Substitutions in a nanobody against a STAS domain-containing protein

The target is a STAS domain-containing protein from Rhodospirillales.

Target sequence: MKYQVSEKGNTATARISGQMTFSDRGEVSGLALALTRGNLPEIVVDLSAVEYIDSAGLGVLLILREAAQEKGRTITLTGMTGSVKEVLDLACFDTLFTFKS

Starting nanobody, numbered sequentially along the chain: QVQLQESGGGLVQAGGSLRLSCAASGTIDNIIAEGWYRQAPGKEREFVATISIFGLPHYADSVKGRFTISRDNAKNTVYLQMNSLKPEDTAVYYCAVIIFRPGRRGRPKRYWGQGTQVTVSS

Folding the sequences together gives this model.
């Protein structure tokens, strides 16, 4: 997977692209650090450019959620459509994350 | 290849209880969720309950508070505890396993069991 992190106002946003199917532990730790480094209260993960997600990709989102919780930050998933949305719904991730359209 | 076998169906009076079991055999990779759907005569198959790979349940509004889904990992078996049964719950109940499609941009795939009849008399 590829990602870009940006900060605007009170929000750190990670835009993830490609396939969320396999990730290096160091890559995921780097993303978590990039999202939390700026001490912003809101974290958004934009999934609009994600083509496919599997159990490893769901694990990445859980790691990001844990990192946000350790710092007392809110975490929101946005932009999911098609198969990505269906997978997240089946995994019951709406009980773990805030979803925004 | 996976095979799903439902059991525990039967005839029960309104207000009664039943517990359905779904035993899975064979090899299946990339599970998202396991669950139960039902189909009454002349109607389309409808969602009842699922439990995700993370142990999180989801229920149709019509069964919330009355039905409970659970999983026994050691037995590779999913259960549906059905309490306070109503005649409207009469249907064939199907076990489902829902998987990711590896390397595909398509929707998740569902595997179905053969079904077990639940009949609730008034």
């Amino acid at each position: 997977m590829k990602y870009q992190v940006s900060e605007k106002g009170n929000t750190a946003t990670a835009r993830i692209s490609g396939q969320m199917t396999f990730s290096d532990r160091g890559e995921v730790s780097g993303l978590a650090l990039a999202l939390t480094r700026g001490n912003l209260p809101e974290i958004v993960v934009d999934l609009s450019a994600v083509e496919y997600i599997d159990s490893a990709g769901l694990g990445v989102l859980l790691i990001l959620r844990e990192a946000a919780q350790e710092k007392g930050r809110t975490i929101t998933l946005t932009g999911m459509t098609g198969s990505v949305k269906e997978v997240l719904d089946l995994a019951c991730f709406d009980t773990l994350f805030t979803f925004k359209s | 290849q996976v095979q799903l076998q439902e059991s525990g169906g039967g005839l029960v009076q309104a207000g009664g209880s039943l517990r359905l079991s779904c035993a899975a055999s064979g090899t299946i990779d990339n599970i998202i969720a396991e669950g139960w759907y039902r189909q009454a005569p002349g109607k389309e198959r409808e969602f009842v309950a699922t439990i995700s790979i993370f142990g999180l349940p989801h229920y149709a509004d019509s069964v919330k508070g009355r039905f409970t889904i659970s999983r026994d990992n050691a037995k590779n078996t999913v259960y549906l505890q059905m309490n306070s049964l109503k005649p409207e719950d009469t249907a064939v109940y199907y076990c489902a396993v829902i998987i990711f499609r590896p390397g595909r941009r398509g929707r998740p795939k569902r595997y179905w069991g053969q079904g077990t009849q639940v009949t609730v008399s008034s």

All structures and effects on binding described here are computed predictions, plausible guesses rather than measurements.

Checked in silico, F54->Y + L56->K + F100->S looks like a downgrade from the starting design, which remains the baseline. In CDR2, Y54 keeps the packing on target L58, L62 and F93, but K56 loses target L96. In CDR3, S100 forms hydrogen bonds to target Y52 and the I53 backbone while giving up target S55 and V87. The polar contacts probably fail to repay the lost packing, though no single substitution can be blamed.

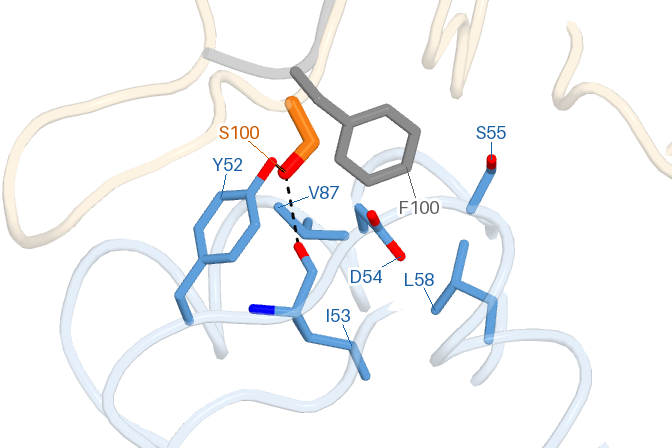
F100->S, with the old side chain gray, the new one orange, and target residues including Y52, I53 and V87 blue. Dashes in these pictures mark polar contacts in a single prediction; only those that persist from model to model count as bonds in the text.

The binder bearing H58->R is predicted to outperform the baseline. This CDR2 histidine only grazes target C92. Arginine packs against it, donates a hydrogen bond to the backbone of target D89 and forms a salt bridge with target D94. Its reach and positive charge seem to outweigh the loss of a hydrogen bond from binder S52 to the target A91 backbone. R58 is carried forward.

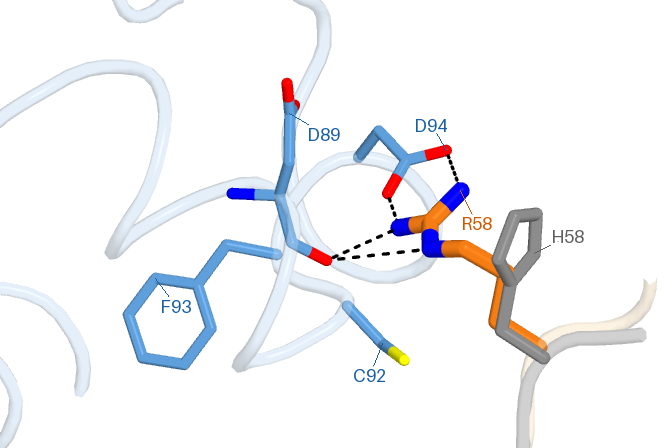
H58->R beside target D89, C92, F93 and D94.

R58->K + R101->G + R107->L is worth a look, because it leaves predicted binding about the same. Lysine, also long and positive, reproduces the contacts of R58. In CDR3, G101 keeps the hydrogen bond to target Y52, which uses the binder's backbone and needs no side chain. L107 rests against target S83 without evident benefit. The baseline stays.

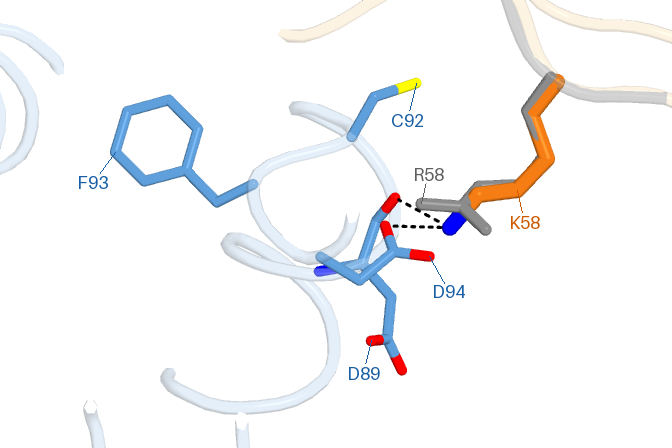
R58->K beside target D89, C92, F93 and D94.

Here is the call for F100->L + R101->Q: predicted binding is down. Leucine still touches target D54 and V87 but misses target I53 and S55, which the phenyl ring reaches. Q101 lacks the backbone hydrogen bond to target Y52. Since even glycine can make that bond, its loss suggests a shift in the loop. Neither substitution is kept.

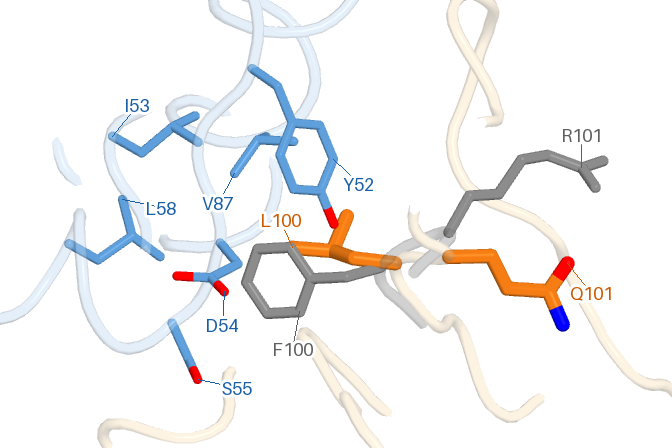
F100->L + R101->Q with target Y52, I53, D54, S55 and V87.

Modelled on its own, R105->G looks like a downgrade and is dropped. This CDR3 arginine only brushes target Y52, yet replacing it affects other binder residues: F100 moves from target D54 and S55 toward target Y52 and S83, and R101 loses its backbone hydrogen bond. Glycine's flexibility may let the loop settle differently. A residue can matter while making little contact itself.

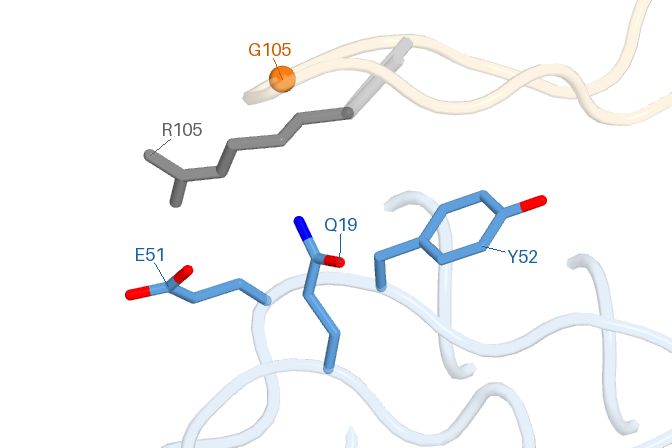
R105->G near target Q19, E51 and Y52.

The binder bearing R58->V is predicted to fall far below the baseline, which stands. The variant cannot be placed reliably on the target, so its contacts are unknown. A short, uncharged valine presumably cannot replace the salt bridge to target D94 or the hydrogen bond to target D89, which arginine and lysine both supply.

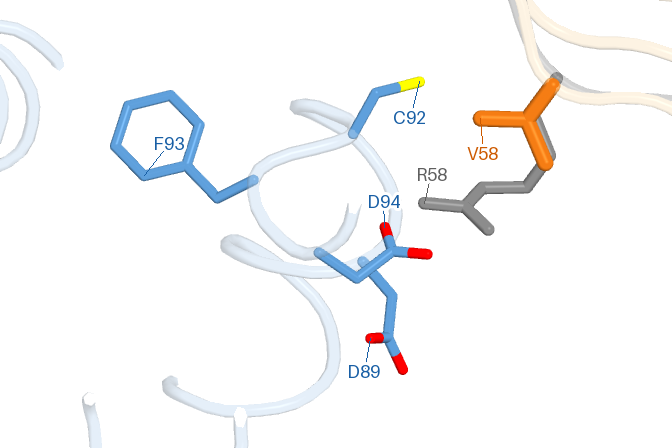
R58->V laid onto the baseline pose, with target D89, C92 and D94.

R105->W + R107->K merits attention because it impairs predicted binding. Tryptophan adds packing on target E51 and Y52, while K107 only skims target S83. Meanwhile, binder R101 loses its backbone hydrogen bond to target Y52. The bulky ring may gain its contacts at the expense of the loop's fit, although the substitutions are not separated here. Both are discarded.

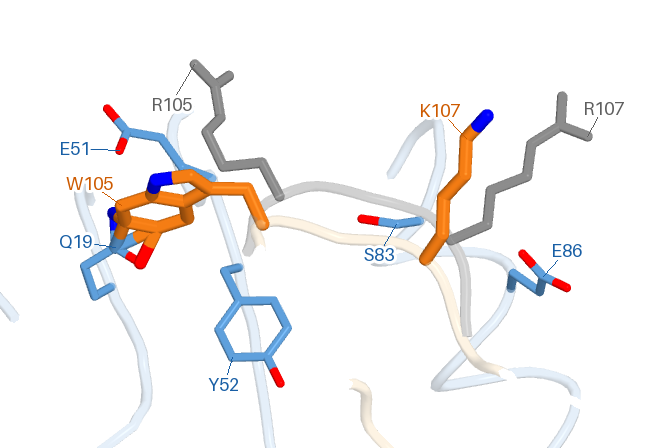
R105->W + R107->K with target E51, Y52, S83 and E86.

For S52->Y + F100->L, the call is that predicted binding is sharply down, and the baseline is unchanged. No dependable pose emerges. In the baseline, the small CDR2 serine sits against target A91, where a tyrosine ring may not fit. Leucine at binder position 100 has already appeared in a weaker-ranked variant, so it may share the blame.

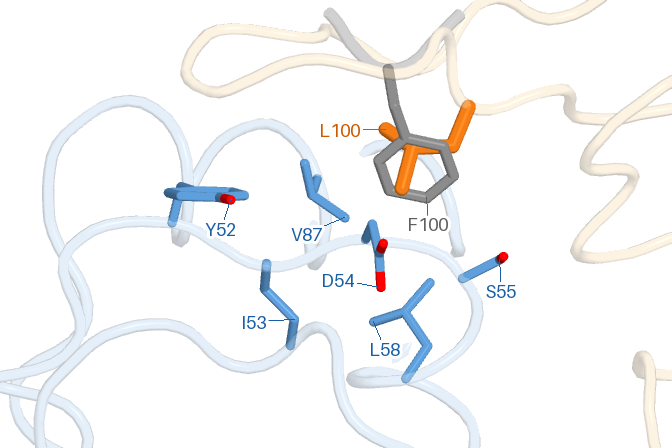
F100->L among target I53, D54, S55, L58 and V87.

Checked computationally, R104->W + P108->N looks like a large downgrade and is set aside. In CDR3, W104 finds no lasting contact. P108 lies against target E86 and L90, whereas N108 keeps E86 and hydrogen-bonds to it but leaves L90. Losing proline's nonpolar surface and backbone restraint is a plausible cause, though the tryptophan could also contribute.

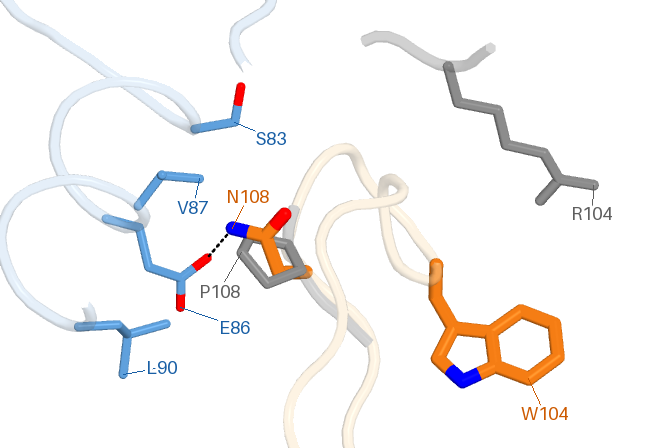
R104->W + P108->N with target S83, E86, V87 and L90.

The binder bearing F100->R + R104->W is expected to perform like the baseline, and does not replace it. R100 lies along target Y52, D54 and V87 and hydrogen-bonds to target S83 and the I53 backbone, while binder I32 in CDR1 gains packing. Arginine's long stem and polar tip may together compensate for the missing ring. W104 hardly touches the target, and its presence here points suspicion toward P108->N in the previous variant.

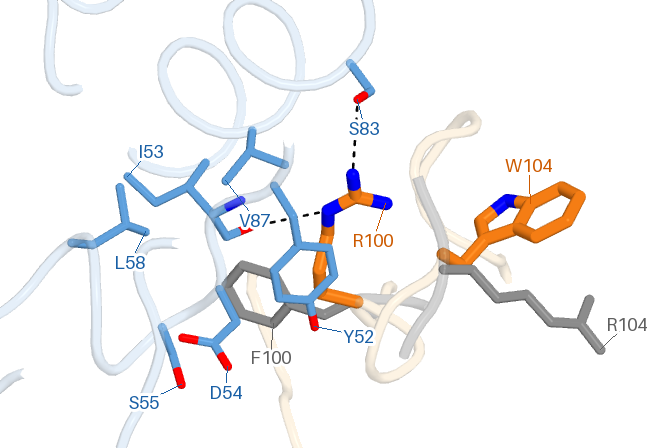
F100->R + R104->W with target Y52, I53, D54, S83 and V87.

F100->Y is worth examining, because it greatly impairs predicted binding. Tyrosine adds only a hydroxyl, yet it keeps just target V87 and loses target I53, D54 and S55. The bond from binder R101 to target Y52 and the salt bridge from binder R110 to target E86 also vanish, and gains elsewhere do not compensate. A hydroxyl on a rigid ring may be harder to accommodate than arginine's flexible polar tip. F100 stays.

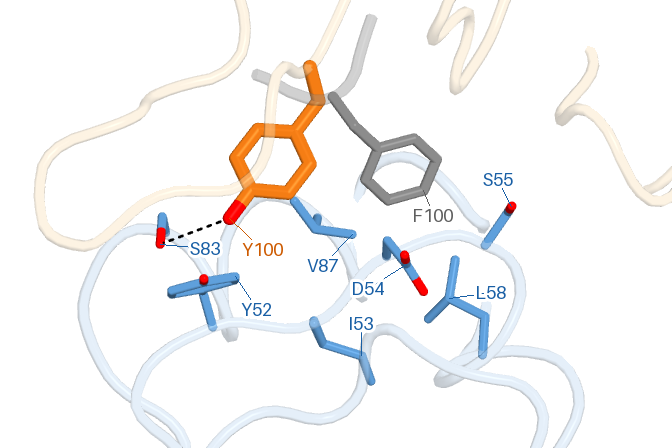
F100->Y among target Y52, I53, D54, S55 and V87.

The call for S52->D is a steep fall in predicted binding, so serine is retained. The variant has no trustworthy pose from which to read contacts. Aspartate would put extra bulk and a negative charge beside target A91, and burying a carboxylate against a nonpolar surface is usually costly. With no accompanying substitution, this result shows that the position itself is sensitive.

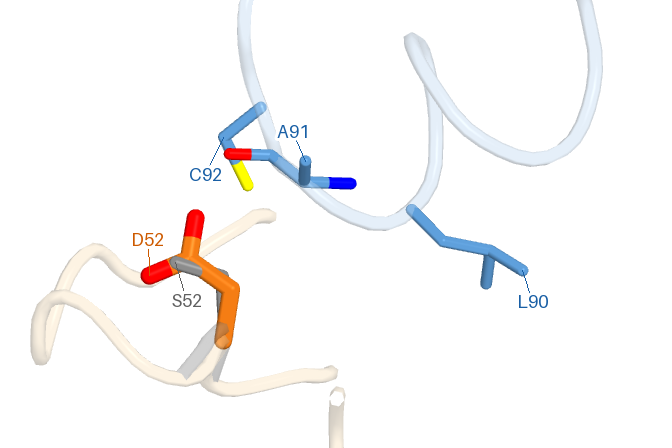
S52->D laid onto the baseline pose, with target L90, A91 and C92.

In silico, F100->L + R107->L looks like a downgrade and is not adopted. L100 again misses target I53 and S55, and L107 makes only glancing contact with target S83. Binder R101 and R110 lose their polar links to target Y52 and E86, respectively. The recurring pattern with leucine suggests that hydrophobicity alone is not enough at position 100, and that reach and shape count too.

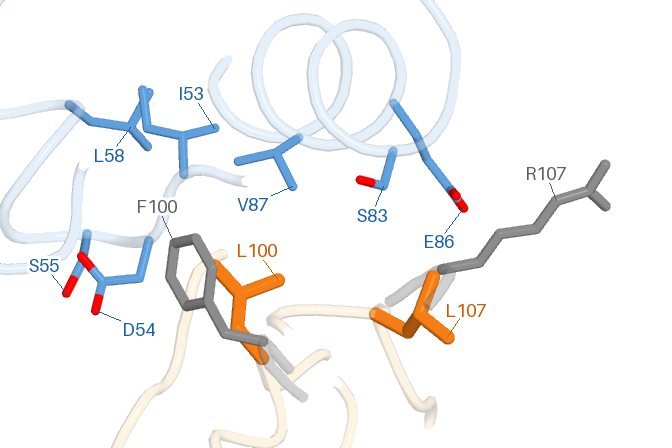
F100->L + R107->L with target I53, S55, S83, E86 and V87.

The binder bearing P102->R + G103->R + R104->P outperforms the baseline in the prediction. The old CDR3 segment scarcely meets the target. Now R102 hydrogen-bonds to target Q19 and leans on target Y52, while R103 and P104 make no persistent contact. Binder R105 gains a backbone hydrogen bond to target S83 as R101 loses its own to target Y52. Moving the proline and removing a glycine may reshape the loop, but the credit belongs to the set, which joins the baseline.

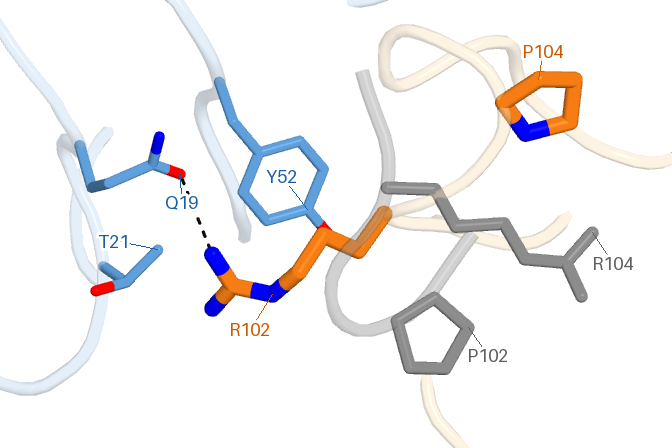
P102->R + R104->P with target Q19, T21 and Y52, the old binder laid onto the new pose.

R110->Y is instructive, because it hardly moves predicted binding. The CDR3 arginine forms a salt bridge with target E86, whereas tyrosine only grazes target E86 and L90. The bridge apparently adds little, as often happens when water can satisfy both charges nearly as well. The baseline keeps R110.

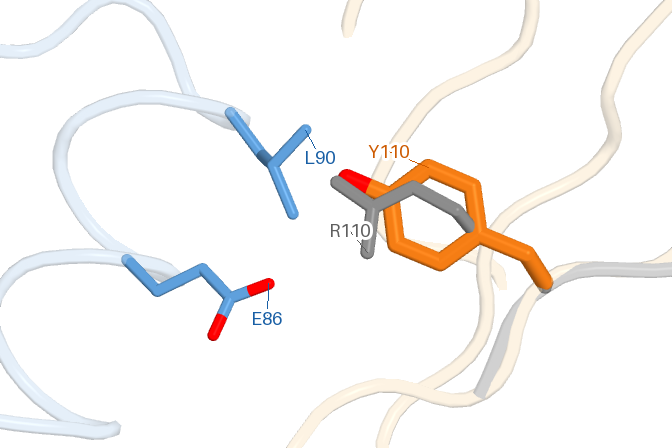
R110->Y beside target E86 and L90.

Here is the call for I53->L + R107->P: predicted binding is up. In CDR2, binder L53 lightly touches target S55, L58 and A91, where isoleucine only brushes S55. P107 settles against target S83, which arginine hardly reaches. Binder R105 leaves target S83, takes over target Q19 and Y52 from R102 and adds target T21, while R101 regains its backbone hydrogen bond. Proline may steady this arrangement, though its share is not isolated. Both substitutions are carried forward.

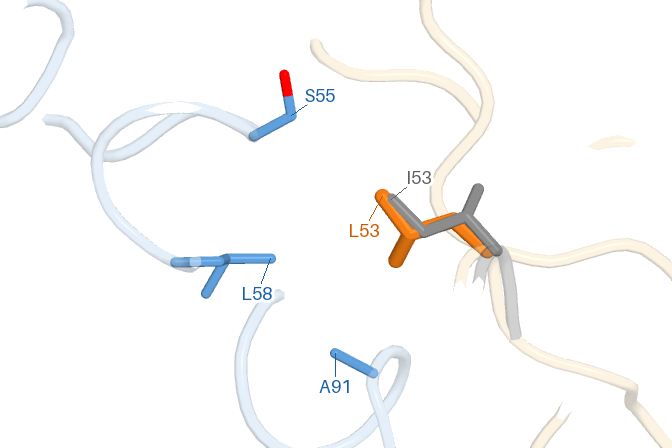
Binder I53->L near target S55, L58 and A91.

Checked in silico, G106->D looks like a downgrade, and glycine stays. Neither residue makes more than slight contact with the target. The visible change is next door in CDR3, where R105 loses its hold on target Q19, T21 and Y52. Glycine may permit a backbone turn that aims R105 at those residues and that aspartate adopts less easily.

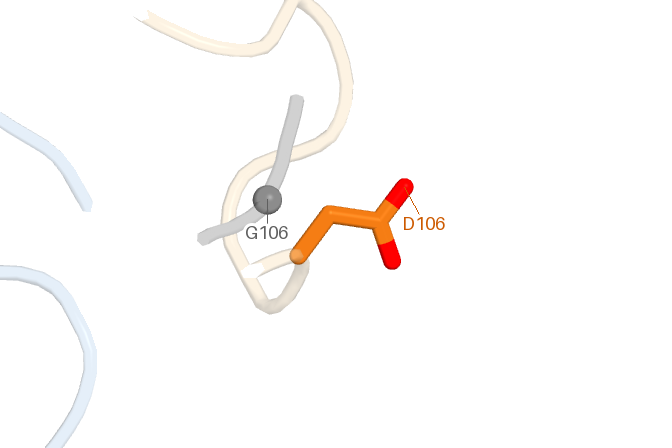
G106->D, with no target residue close enough to be drawn.

The binder bearing S52->F + R58->N is predicted to underperform the baseline by a wide margin and is rejected. Its placement is too uncertain to assign contacts. Phenylalanine may crowd target A91, while asparagine lacks the length and charge with which R58 engages target D94. Either explanation agrees with earlier variants at these CDR2 positions.

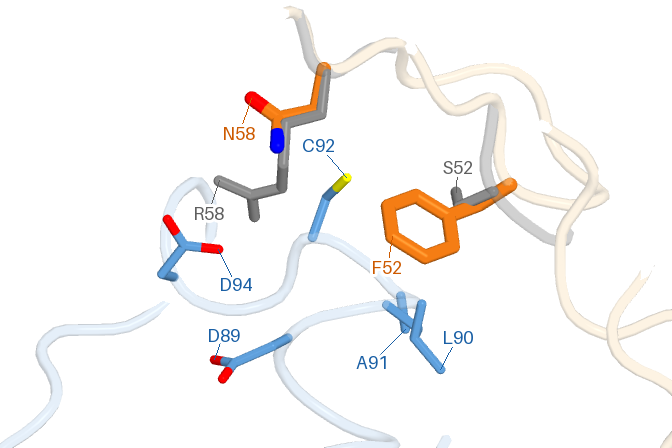
S52->F + R58->N laid onto the baseline pose, with target D89, A91, C92 and D94.

S52->P + R105->Q is worth a look, because it severely impairs predicted binding. P52 touches target A91 and C92, but nearby binder L56 loses target C92 and L96, suggesting that proline distorts CDR2. Q105 keeps target Y52 and trades target Q19 and T21 for S83 and the I53 backbone, while binder P107 comes off target S83. New contacts from binder I32 and R103 do not rescue the variant, and the baseline holds.

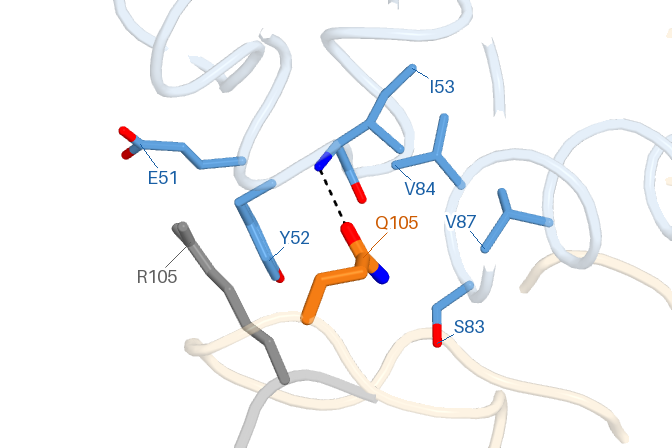
R105->Q with target Y52, I53 and S83, the old binder laid onto the new pose.

The best design overall carries I53->L + H58->R + P102->R + G103->R + R104->P + R107->P. It is predicted to bind far better than the starting nanobody, and its interface is modelled with confidence.

Final sequence: QVQLQESGGGLVQAGGSLRLSCAASGTIDNIIAEGWYRQAPGKEREFVATISLFGLPRYADSVKGRFTISRDNAKNTVYLQMNSLKPEDTAVYYCAVIIFRRRPRGPPKRYWGQGTQVTVSS

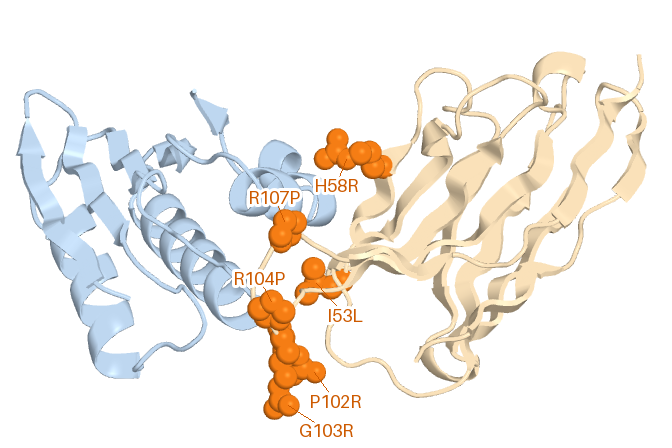
The whole final complex, with the target pale blue, the binder pale orange and side chains that differ from the start as orange spheres.

The predictions favor a binder that covers the target's nonpolar helical surface and adds well-placed polar contacts around it. Binder I32, A33, I98 and P108 gather on target L90. Binder F54 covers target L58, L62 and F93, and binder L56 covers target C92 and L96. Beside them, CDR2 position 58 is best served by a long, positive side chain that reaches target D94 and the D89 backbone: arginine, or apparently lysine. Binder position 52 fares best as a small, neutral serine against target A91.

In CDR3, the predictions favor phenylalanine at position 100, spanning target I53, D54, S55, L58 and V87, with arginine a possible alternative seen only in combination. They also favor a loop with prolines at 104, 107 and 108 and glycine at 106, which presents R105 to target Q19, T21 and Y52. The side chains at binder positions 101 and 110 appear more negotiable.

The substitutions to avoid, by these predictions, are aspartate at binder position 52, valine at 58, tyrosine at 100, glycine at 105 and aspartate at 106. Combined variants also argue, less directly, against aromatic residues or proline at 52, asparagine at 58 or 108, and leucine or serine at 100. A new contact is most promising when it leaves the surrounding packing in place.